Designing an antibody Fv against acyl carrier protein

The site on acyl carrier protein posed a problem of charge and shape. Its largely helical surface was crowded with carboxylates, which are costly to strip of water, and a few hydrophobic side chains lay exposed among them.

Target: MDNVADRVKKVVVEQLGVNEDEVTNEASFVDDLGADSLDTVELVMALEEEFDCEIPDEEAEKIATVQQAIDYVSAHIPAKDA

Starting design: VH: QVQLQETGGGLVQPGASMKLSCKASGFDFSLYAMYWVRQRPGQGLEWVAWINLSGGGTDYNDKVKGRATITRDTSSNTAYLQMSSLTSEDTAVYYCARGNEALDYWGQGTTVTVSS VL: DIVLTQTPLTLPVSPGQRATISCRASQSLSRLGINFLQWYQQKPGQPPKLLVYWASRLESGVPARFSGSGSGTDFTLTIHPVEPEDFATYFCQQRVTKRRTFGGGTKLEIK

A model of the two together, with the target as the first chain:
């Protein structure tokens, strides 16, 4: 049972090196999970790879929380993978 | 301690199929994309296949597309590579590797020799 | 696919000297200020070992005599001083696209 939210959270855990318990939907990558600009760029790249989607740089800069990542990916999953 | 162990290599006839296994231990297998990378004798590294965390997304080098299948089984912590229609150009050491950010751990490799 | 061209193909050096290996990409490996270029070391009969990621960050356990630099399309791996255990083949690899590609390798040989 790997819904989009669970998959996003797994990517976040691996990329940021945080505990699963810290990765709440409301968590801010920078403020709550300790990410810096390098971490957030790699996180975006990892999400694109996991979900086979493209996240334009301007949209990537708007993704600051776990829920925002979930929302973006959910809205942009390729139809062939849905 | 992180470990990746490839098995399934050996001598095969041209036109045959093979199935390679990559058993993982010492880390949470579900958090890593998995790769197969091969190295022909005396040659450099060539990626072969990739599979995402969930197993629903795959991609292949053009040289093997259509005759290769990468899969993963999280319950056994094992990734697989199956290839058909083997030719002498497929003779190589086949490595599995995990790779989200970079390919930070590689197995020891398993050798496939396709006799001419 | 992104083509990575390494120079030289073979680099003879003596222990104690500086070795400099170049990797040039067919297109930029930079995204939002990060260069997605890795370096690997491979000794005969062994799998590759990650040395450097994001062009300049050393993987844990890698000696400080290794350093990576560069940006965009031009990257360098430097070893100073070269130690006897450093004679090996070195590969660059890009991750800016999901279809990761490797350079052709540079063999560091004893002079």
């Amino acid at each position: 049972m790997d819904n989009v939210a669970d998959r996003v959270k797994k990517v976040v855990v691996e990329q940021l090196g945080v505990n699963e318990d810290e990765v709440t939907n409301e968590a801010s990558f920078v403020d709550d999970l300790g990410a810096d600009s390098l971490d957030t760029v790699e996180l975006v790249m990892a999400l694109e790879e996991e979900f086979d989607c493209e996240i334009p740089d301007e949209e990537a800069e708007k993704i600051a929380t776990v829920q925002q990542a979930i929302d973006y990916v959910s809205a942009h999953i390729p139809a062939k993978d849905a | 301690q992180v470990q990746l162990q490839e098995t399934g290599g050996g001598l095969v006839q041209p036109g045959a199929s093979m199935k390679l296994s990559c058993k993982a231990s010492g880390f949470d297998f579900s958090l890593y994309a998995m790769y197969w990378v091969r190295q022909r004798p005396g040659q450099g590294l060539e990626w072969v296949a990739w599979i995402n965390l969930s197993g629903g997304g795959t991609d292949y080098n053009d040289k093997v597309k259509g005759r290769a299948t990468i899969t993963r089984d999280t319950s056994s912590n094992t990734a697989y590579l199956q290839m058909s229609s083997l030719t002498s150009e497929d003779t190589a050491v086949y490595y599995c590797a995990r790779g989200n950010e970079a390919l930070d751990y590689w197995g020891q490799g398993t050798t496939v020799t396709v006799s001419s | 696919d992104i083509v990575l061209t390494q120079t030289p193909l073979t680099l003879p050096v003596s222990p104690g000297q500086r070795a400099t290996i170049s990797c040039r990409a067919s297109q930029s490996l930079s995204r939002l200020g990060i260069n997605f270029l890795q370096w690997y070391q491979q000794k005969p009969g062994q799998p590759p070992k990650l040395l450097v990621y994001w062009a300049s960050r050393l993987e844990s356990g890698v000696p400080a005599r290794f350093s990576g630099s560069g940006s965009g399309t031009d990257f360098t791996l430097t070893i100073h001083p070269v130690e006897p255990e450093d004679f090996a083949t070195y590969f660059c690899q890009q991750r800016v696209t999901k279809r990761r590609t490797f350079g052709g390798g540079t063999k560091l040989e004893i002079k």

All structures and outcomes were computed, so every statement about binding is a prediction from a modeled interface, not a measurement. Numbering runs sequentially along each chain. Binder residues are marked VH or VL, and unmarked residues are the target's. Each trial began from the best design so far, called the template.

Trial 1. The swaps were VH N52S+G57S+N100H+E101S. VH Asn52 had hydrogen-bonded to the Glu50 backbone and VH Asn100 to Glu14, while VH Glu101 lay against Glu42 and VH Gly57 had no steady partner. Following these swaps, the target was predicted to be bound better, and the variant became the template. VH Ser52 and Ser57 hydrogen-bonded to Glu50, VH His100 to Glu14, and VH Ser101 to Glu42. Removing an acid from beside Glu42 plausibly helped, though no swap was isolated.

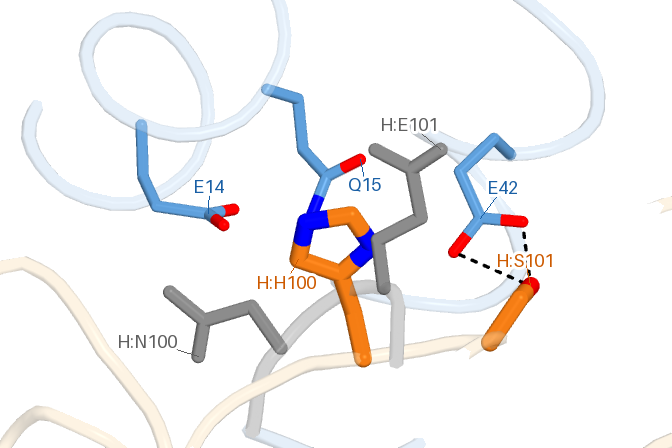
VH N100H+E101S near Glu14, Gln15 and Glu42, with old side chains gray, new ones orange and target residues blue. In every panel, a dashed line is a polar contact in that particular model; only those that persist from model to model count as bonds in the text.

Trial 2. VH S54N was combined with VL R31W+R95G+R100S. VH Ser54 had hydrogen-bonded to Glu50. VL Arg31 had formed salt bridges with Glu48 and Asp57, VL Arg95 with Glu42 and Glu49, and VL Arg100 with Glu49. With these made, the binder was expected to bind far worse. No reliable pose emerged, probably because three cations had left an acidic interface at once.

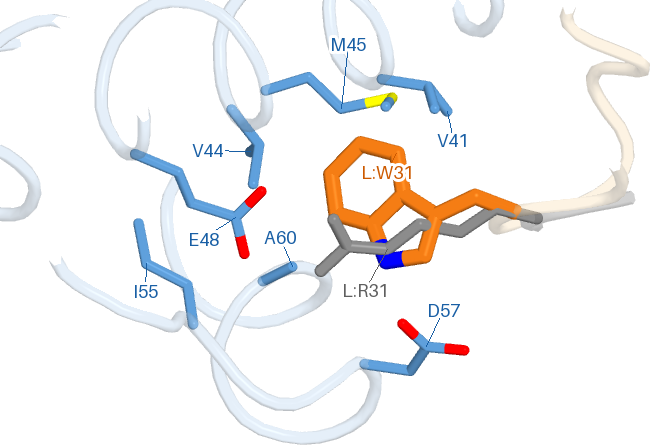
VL R31W, overlaid on the template's pose, near Met45, Glu48 and Asp57.

Trial 3. VL R95S replaced an arginine in CDR-L3 that bridged Glu42 and Glu49 and rested on Met45. This variant was predicted to bind less tightly than the template. The serine only grazed Met45, and VH Ser101 lost a hydrogen bond to Glu42. Serine apparently lacked the reach and charge to serve either glutamate.

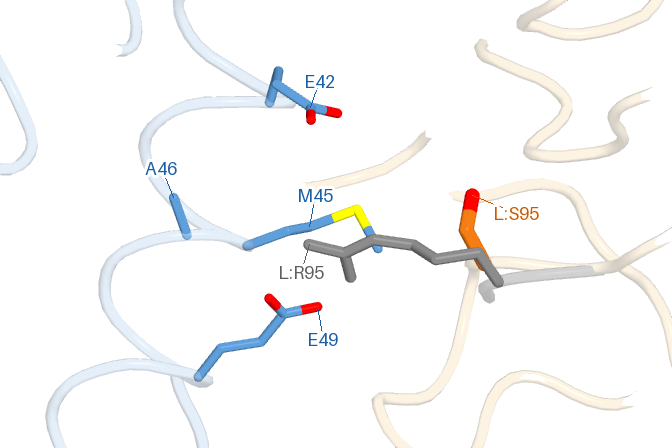
VL R95S near Glu42, Met45 and Glu49.

Trial 4. VL F36V exchanged a CDR-L1 ring that lay on Val41 and Met45. The modeled result was an improvement in binding, and the swap was kept. The valine retained only Met45, but VL Leu32 gained contact with Ala60 and a backbone hydrogen bond to Asp57. The smaller side chain may have let the loop settle closer.

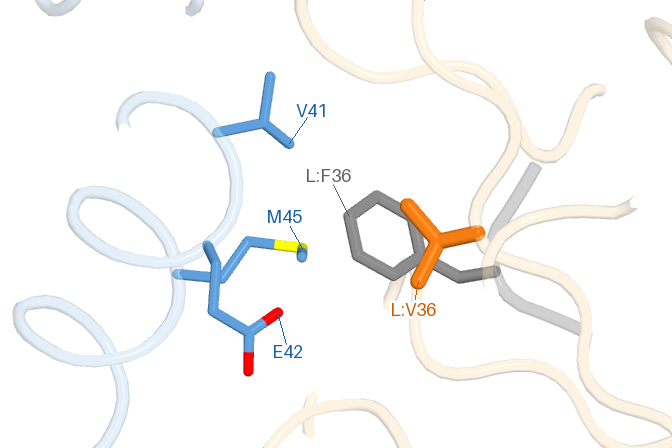
VL F36V near Val41, Glu42 and Met45.

Trial 5. VH L53G removed a CDR-H2 side chain that touched Lys10, Val11 and Glu50. Afterward, the target was predicted to be bound about as well as before, and the template stayed. The glycine backbone hydrogen-bonded to Glu14, while VH Leu31 lost its packing on Lys10 and Glu14. The gain perhaps offset the losses.

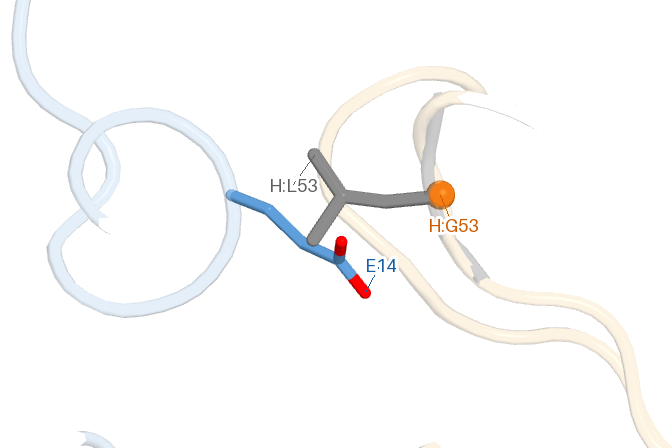
VH L53G near Glu14, with the old binder overlaid on the new pose.

Trial 6. VL I34L altered a CDR-L1 residue seated on Leu38 and Val41. With this swap, the binder was expected to bind better, and it became the template. The leucine kept both contacts and added Ser37, and VL Trp54 reached Val41. Branching farther from the backbone seemed to fit this hydrophobic patch better.

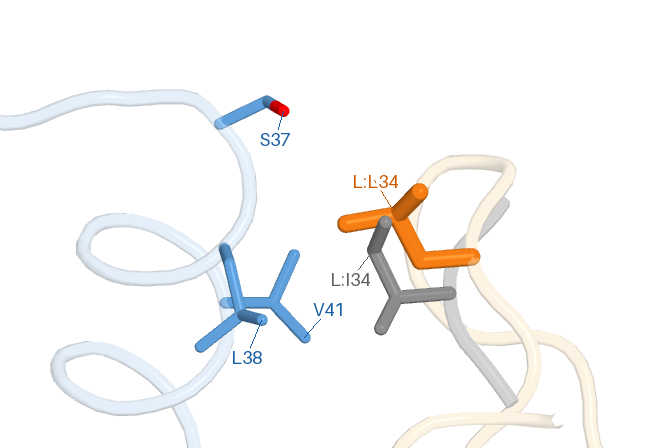
VL I34L near Ser37, Leu38 and Val41.

Trial 7. VH S101R was combined with VL R31D+V36F+Y53F. VH Ser101 had hydrogen-bonded to Glu42, and VL Arg31 had paired with Glu48 and Asp57. VL Val36 touched Met45, and VL Tyr53 brushed Leu38. The variant was predicted to bind far less tightly than the template. It had no dependable pose to inspect, but an aspartate facing two carboxylates was a likely contributor.

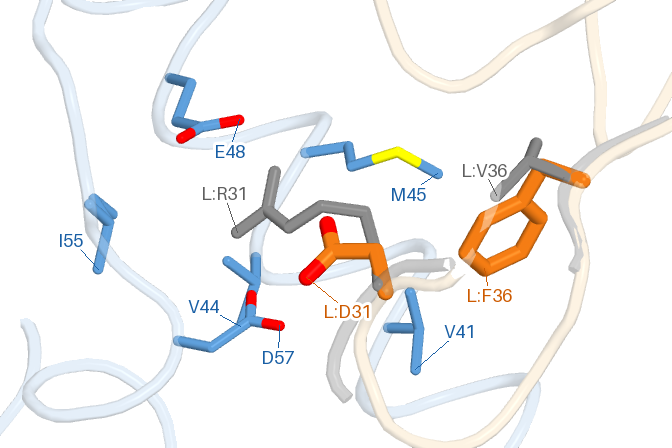
VL R31D+V36F, overlaid on the template's pose, near Val41, Met45, Glu48 and Asp57.

Trial 8. VH H100Y replaced a CDR-H3 histidine that by then hydrogen-bonded to Gln15. The computed result was essentially no change in binding, so the histidine stayed. The tyrosine lay against Glu14, Gln15 and Ala46, suggesting that broader packing could stand in for the hydrogen bond.

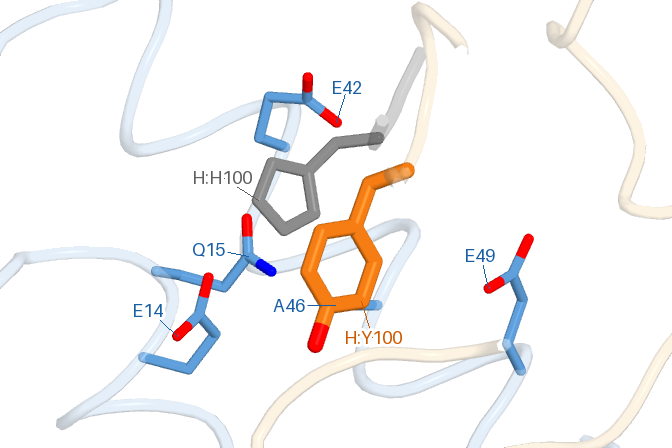
VH H100Y near Glu14, Gln15 and Ala46.

Trial 9. VH S54R was combined with VL S30D+Y53T+R95Y. VH Ser54 had hydrogen-bonded to Glu50, VL Ser30 and Tyr53 had grazed Asp57 and Leu38 respectively, and VL Arg95 had bridged Glu42 and Glu49. Following these swaps, the target was predicted to be bound worse. VL Tyr95 hydrogen-bonded to Glu49, but both salt bridges were gone. VH Arg54 sat near Arg7 and Lys10, and VL Asp30 near Asp57, so repulsion may have added to the cost.

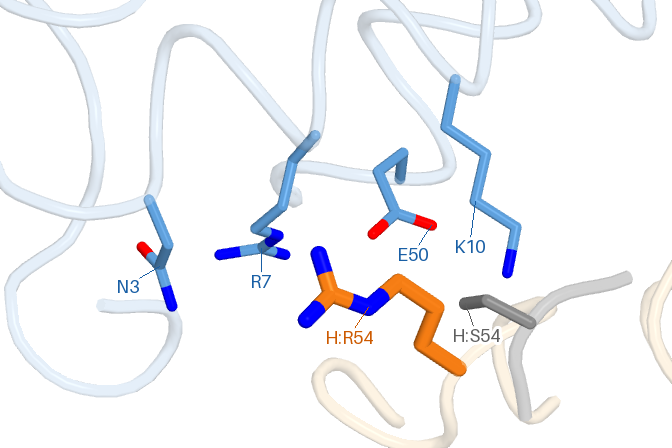
VH S54R near Arg7, Lys10 and Glu50.

Trial 10. VL R95L put a hydrophobic residue in place of the arginine spanning Glu42, Met45 and Glu49. With it, the binder was expected to bind far worse. The leucine hardly reached Met45, and VH Ser101 again lost a hydrogen bond to Glu42. Lost charge pairing probably hurt, though the contacts did not explain why leucine cost more than serine had.

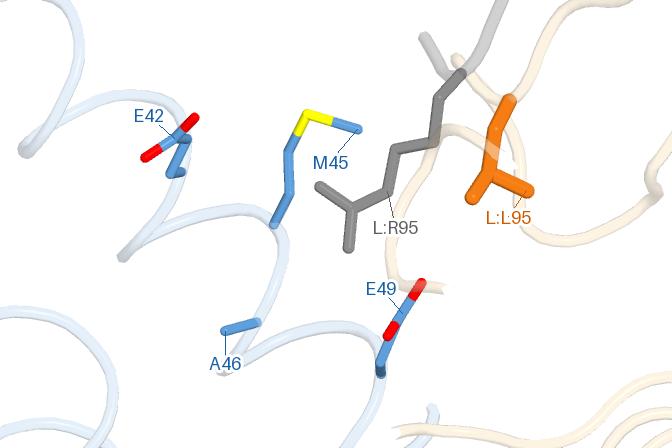
VL R95L near Glu42, Met45 and Glu49.

Trial 11. VH L31N+S52N+L53G was combined with VL K98R. Both VH leucines had rested on Glu14, VH Ser52 had skimmed Glu50, and VL Lys98 had paired with Asp52. This variant was predicted to bind more tightly and became the template. VH Asn52 hydrogen-bonded to Glu50 and the VH Gly53 backbone to Glu14, which VH Asn31 only brushed. VL Arg98 kept the salt bridge and packed against Glu49 and Asp52. Polar partners may have suited these acids better, but the credit could not be divided.

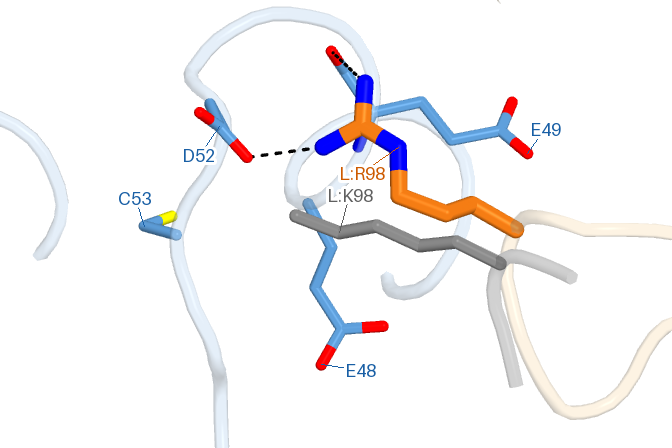
VL K98R near Glu49 and Asp52.

Trial 12. VH S57D was combined with VL L32I+Y53N+R95Q. VH Ser57 had hydrogen-bonded to Glu50, and VL Leu32 had covered Val41, Asp57, Ala60 and Glu61. VL Tyr53 lay on Leu38, and VL Arg95 held its two glutamates. The modeled result was a large loss of binding. VL Ile32 kept most of the leucine's contacts, but VH Asp57 lost Glu50, VL Asn53 lost Leu38, and VL Gln95 retained only Met45. The missing salt bridges were again a likely factor.

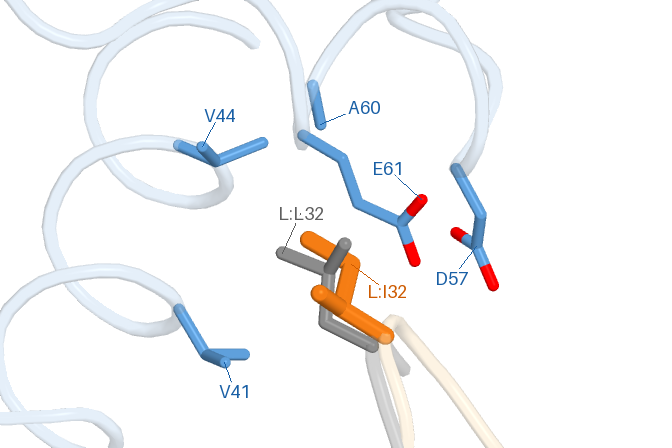
VL L32I near Val41, Val44, Asp57, Ala60 and Glu61.

Trial 13. VH G53L was combined with VL R31K+R57T+R98Y. The VH Gly53 backbone had bonded to Glu14, and VL Arg57 had touched Leu38. VL Arg31 paired with Glu48 and Asp57, and VL Arg98 with Asp52. Following these swaps, the target was predicted to be bound far worse. VL Lys31 preserved both salt bridges, whereas VL Tyr98 offered Asp52 only a hydrogen bond, and VH Leu53 and VL Thr57 had no lasting contact. Shedding two positive charges may have mattered.

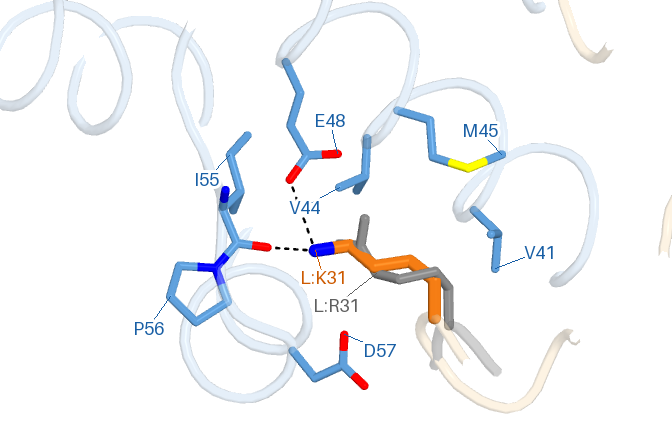
VL R31K near Glu48, Ile55 and Asp57.

Trial 14. VH S101E restored the starting residue where serine hydrogen-bonded to Glu42 through both backbone and side chain. With this swap, the binder was expected to bind far worse. The glutamate pressed against Glu42, and VH Asn52 and Ser57 lost their bonds to Glu50. Repulsion probably unsettled the heavy chain's seating.

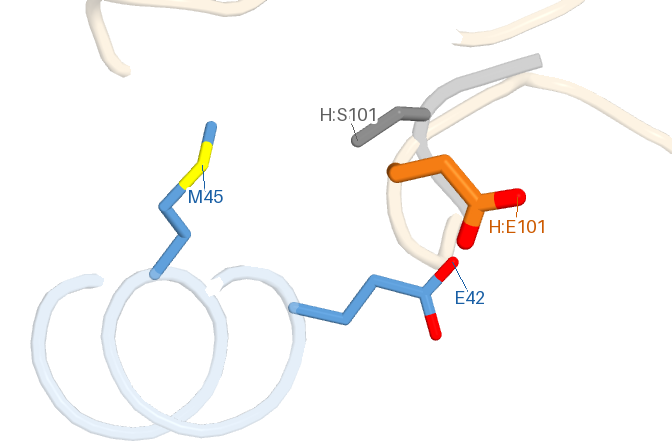
VH S101E near Glu42 and Met45.

Trial 15. VH G53N+S54K+S57T was combined with VL R98K. VH Gly53 had bonded to Glu14, which VH Ser54 brushed. VH Ser57 bonded to Glu50, and VL Arg98 paired with Asp52. The variant was predicted to bind less tightly than the template. VH Asn53 hydrogen-bonded to Glu14, VH Lys54 formed a salt bridge with it, and VL Lys98 still paired with Asp52. However, VH Thr57 lost the Glu50 bond and VH Ser101 its backbone bond to Glu42, which may have outweighed the added salt bridge.

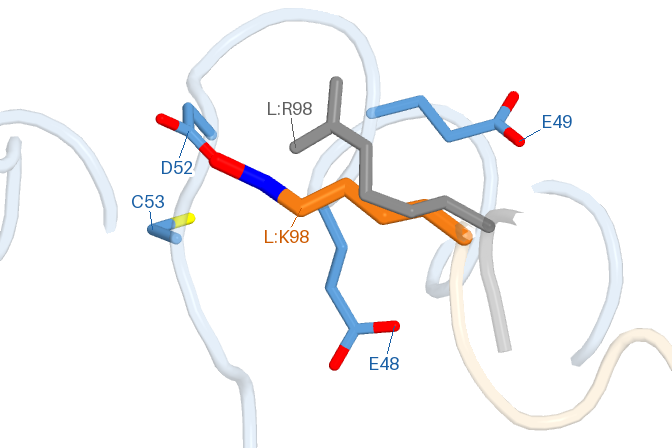
VL R98K near Glu49 and Asp52.

Trial 16. VH S30G was combined with VL L34I+Y53E+R100I. VH Ser30 had skimmed Glu14, VL Leu34 covered Ser37, Leu38 and Val41, VL Tyr53 touched Leu38, and VL Arg100 paired with Glu49. The computed result was a loss of binding. VL Ile34 gave up Ser37, and the other three new residues made no steady contact. The lost salt bridge and reduced packing probably both contributed.

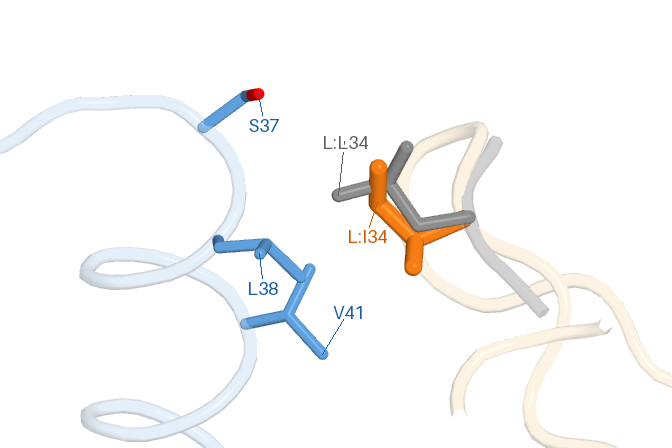
VL L34I near Ser37, Leu38 and Val41.

The best design was that of trial 11, predicted to bind far better than the start and with a confidently modeled interface. It carried VH L31N+L53G+G57S+N100H+E101S and VL I34L+F36V+K98R, with VH Asn52 restored.

Final design: VH: QVQLQETGGGLVQPGASMKLSCKASGFDFSNYAMYWVRQRPGQGLEWVAWINGSGGSTDYNDKVKGRATITRDTSSNTAYLQMSSLTSEDTAVYYCARGHSALDYWGQGTTVTVSS VL: DIVLTQTPLTLPVSPGQRATISCRASQSLSRLGLNVLQWYQQKPGQPPKLLVYWASRLESGVPARFSGSGSGTDFTLTIHPVEPEDFATYFCQQRVTRRRTFGGGTKLEIK

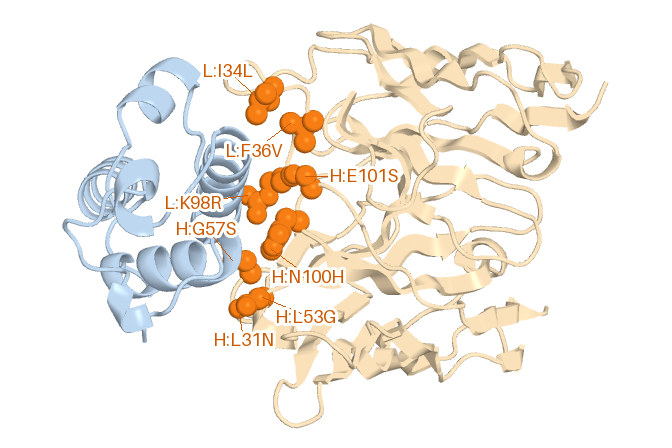
The final complex, with the target pale blue, the binder pale orange and side chains that differ from the start as orange spheres.

The predictions favored light-chain cations facing the target's acids: VL Arg95 at Glu42 and Glu49, VL Arg31 at Glu48 and Asp57, VL Arg98 at Asp52, and VL Arg100 at Glu49. Only VL Arg95 was tested alone, and every variant lacking it fared worse. Over Leu38, Val41 and Met45, they favored fit over bulk, with VL Leu34 and Val36 alongside VL Leu32 and Trp54. On the heavy chain, the preferred design used small, neutral hydrogen-bond donors: VH Ser101 at Glu42, VH Asn52 and Ser57 at Glu50, and the VH Gly53 backbone at Glu14. Histidine or tyrosine served equally at VH position 100. The models argued against acids facing the target's carboxylates, most clearly at VH position 101, and more tentatively against a cation near Arg7 and Lys10.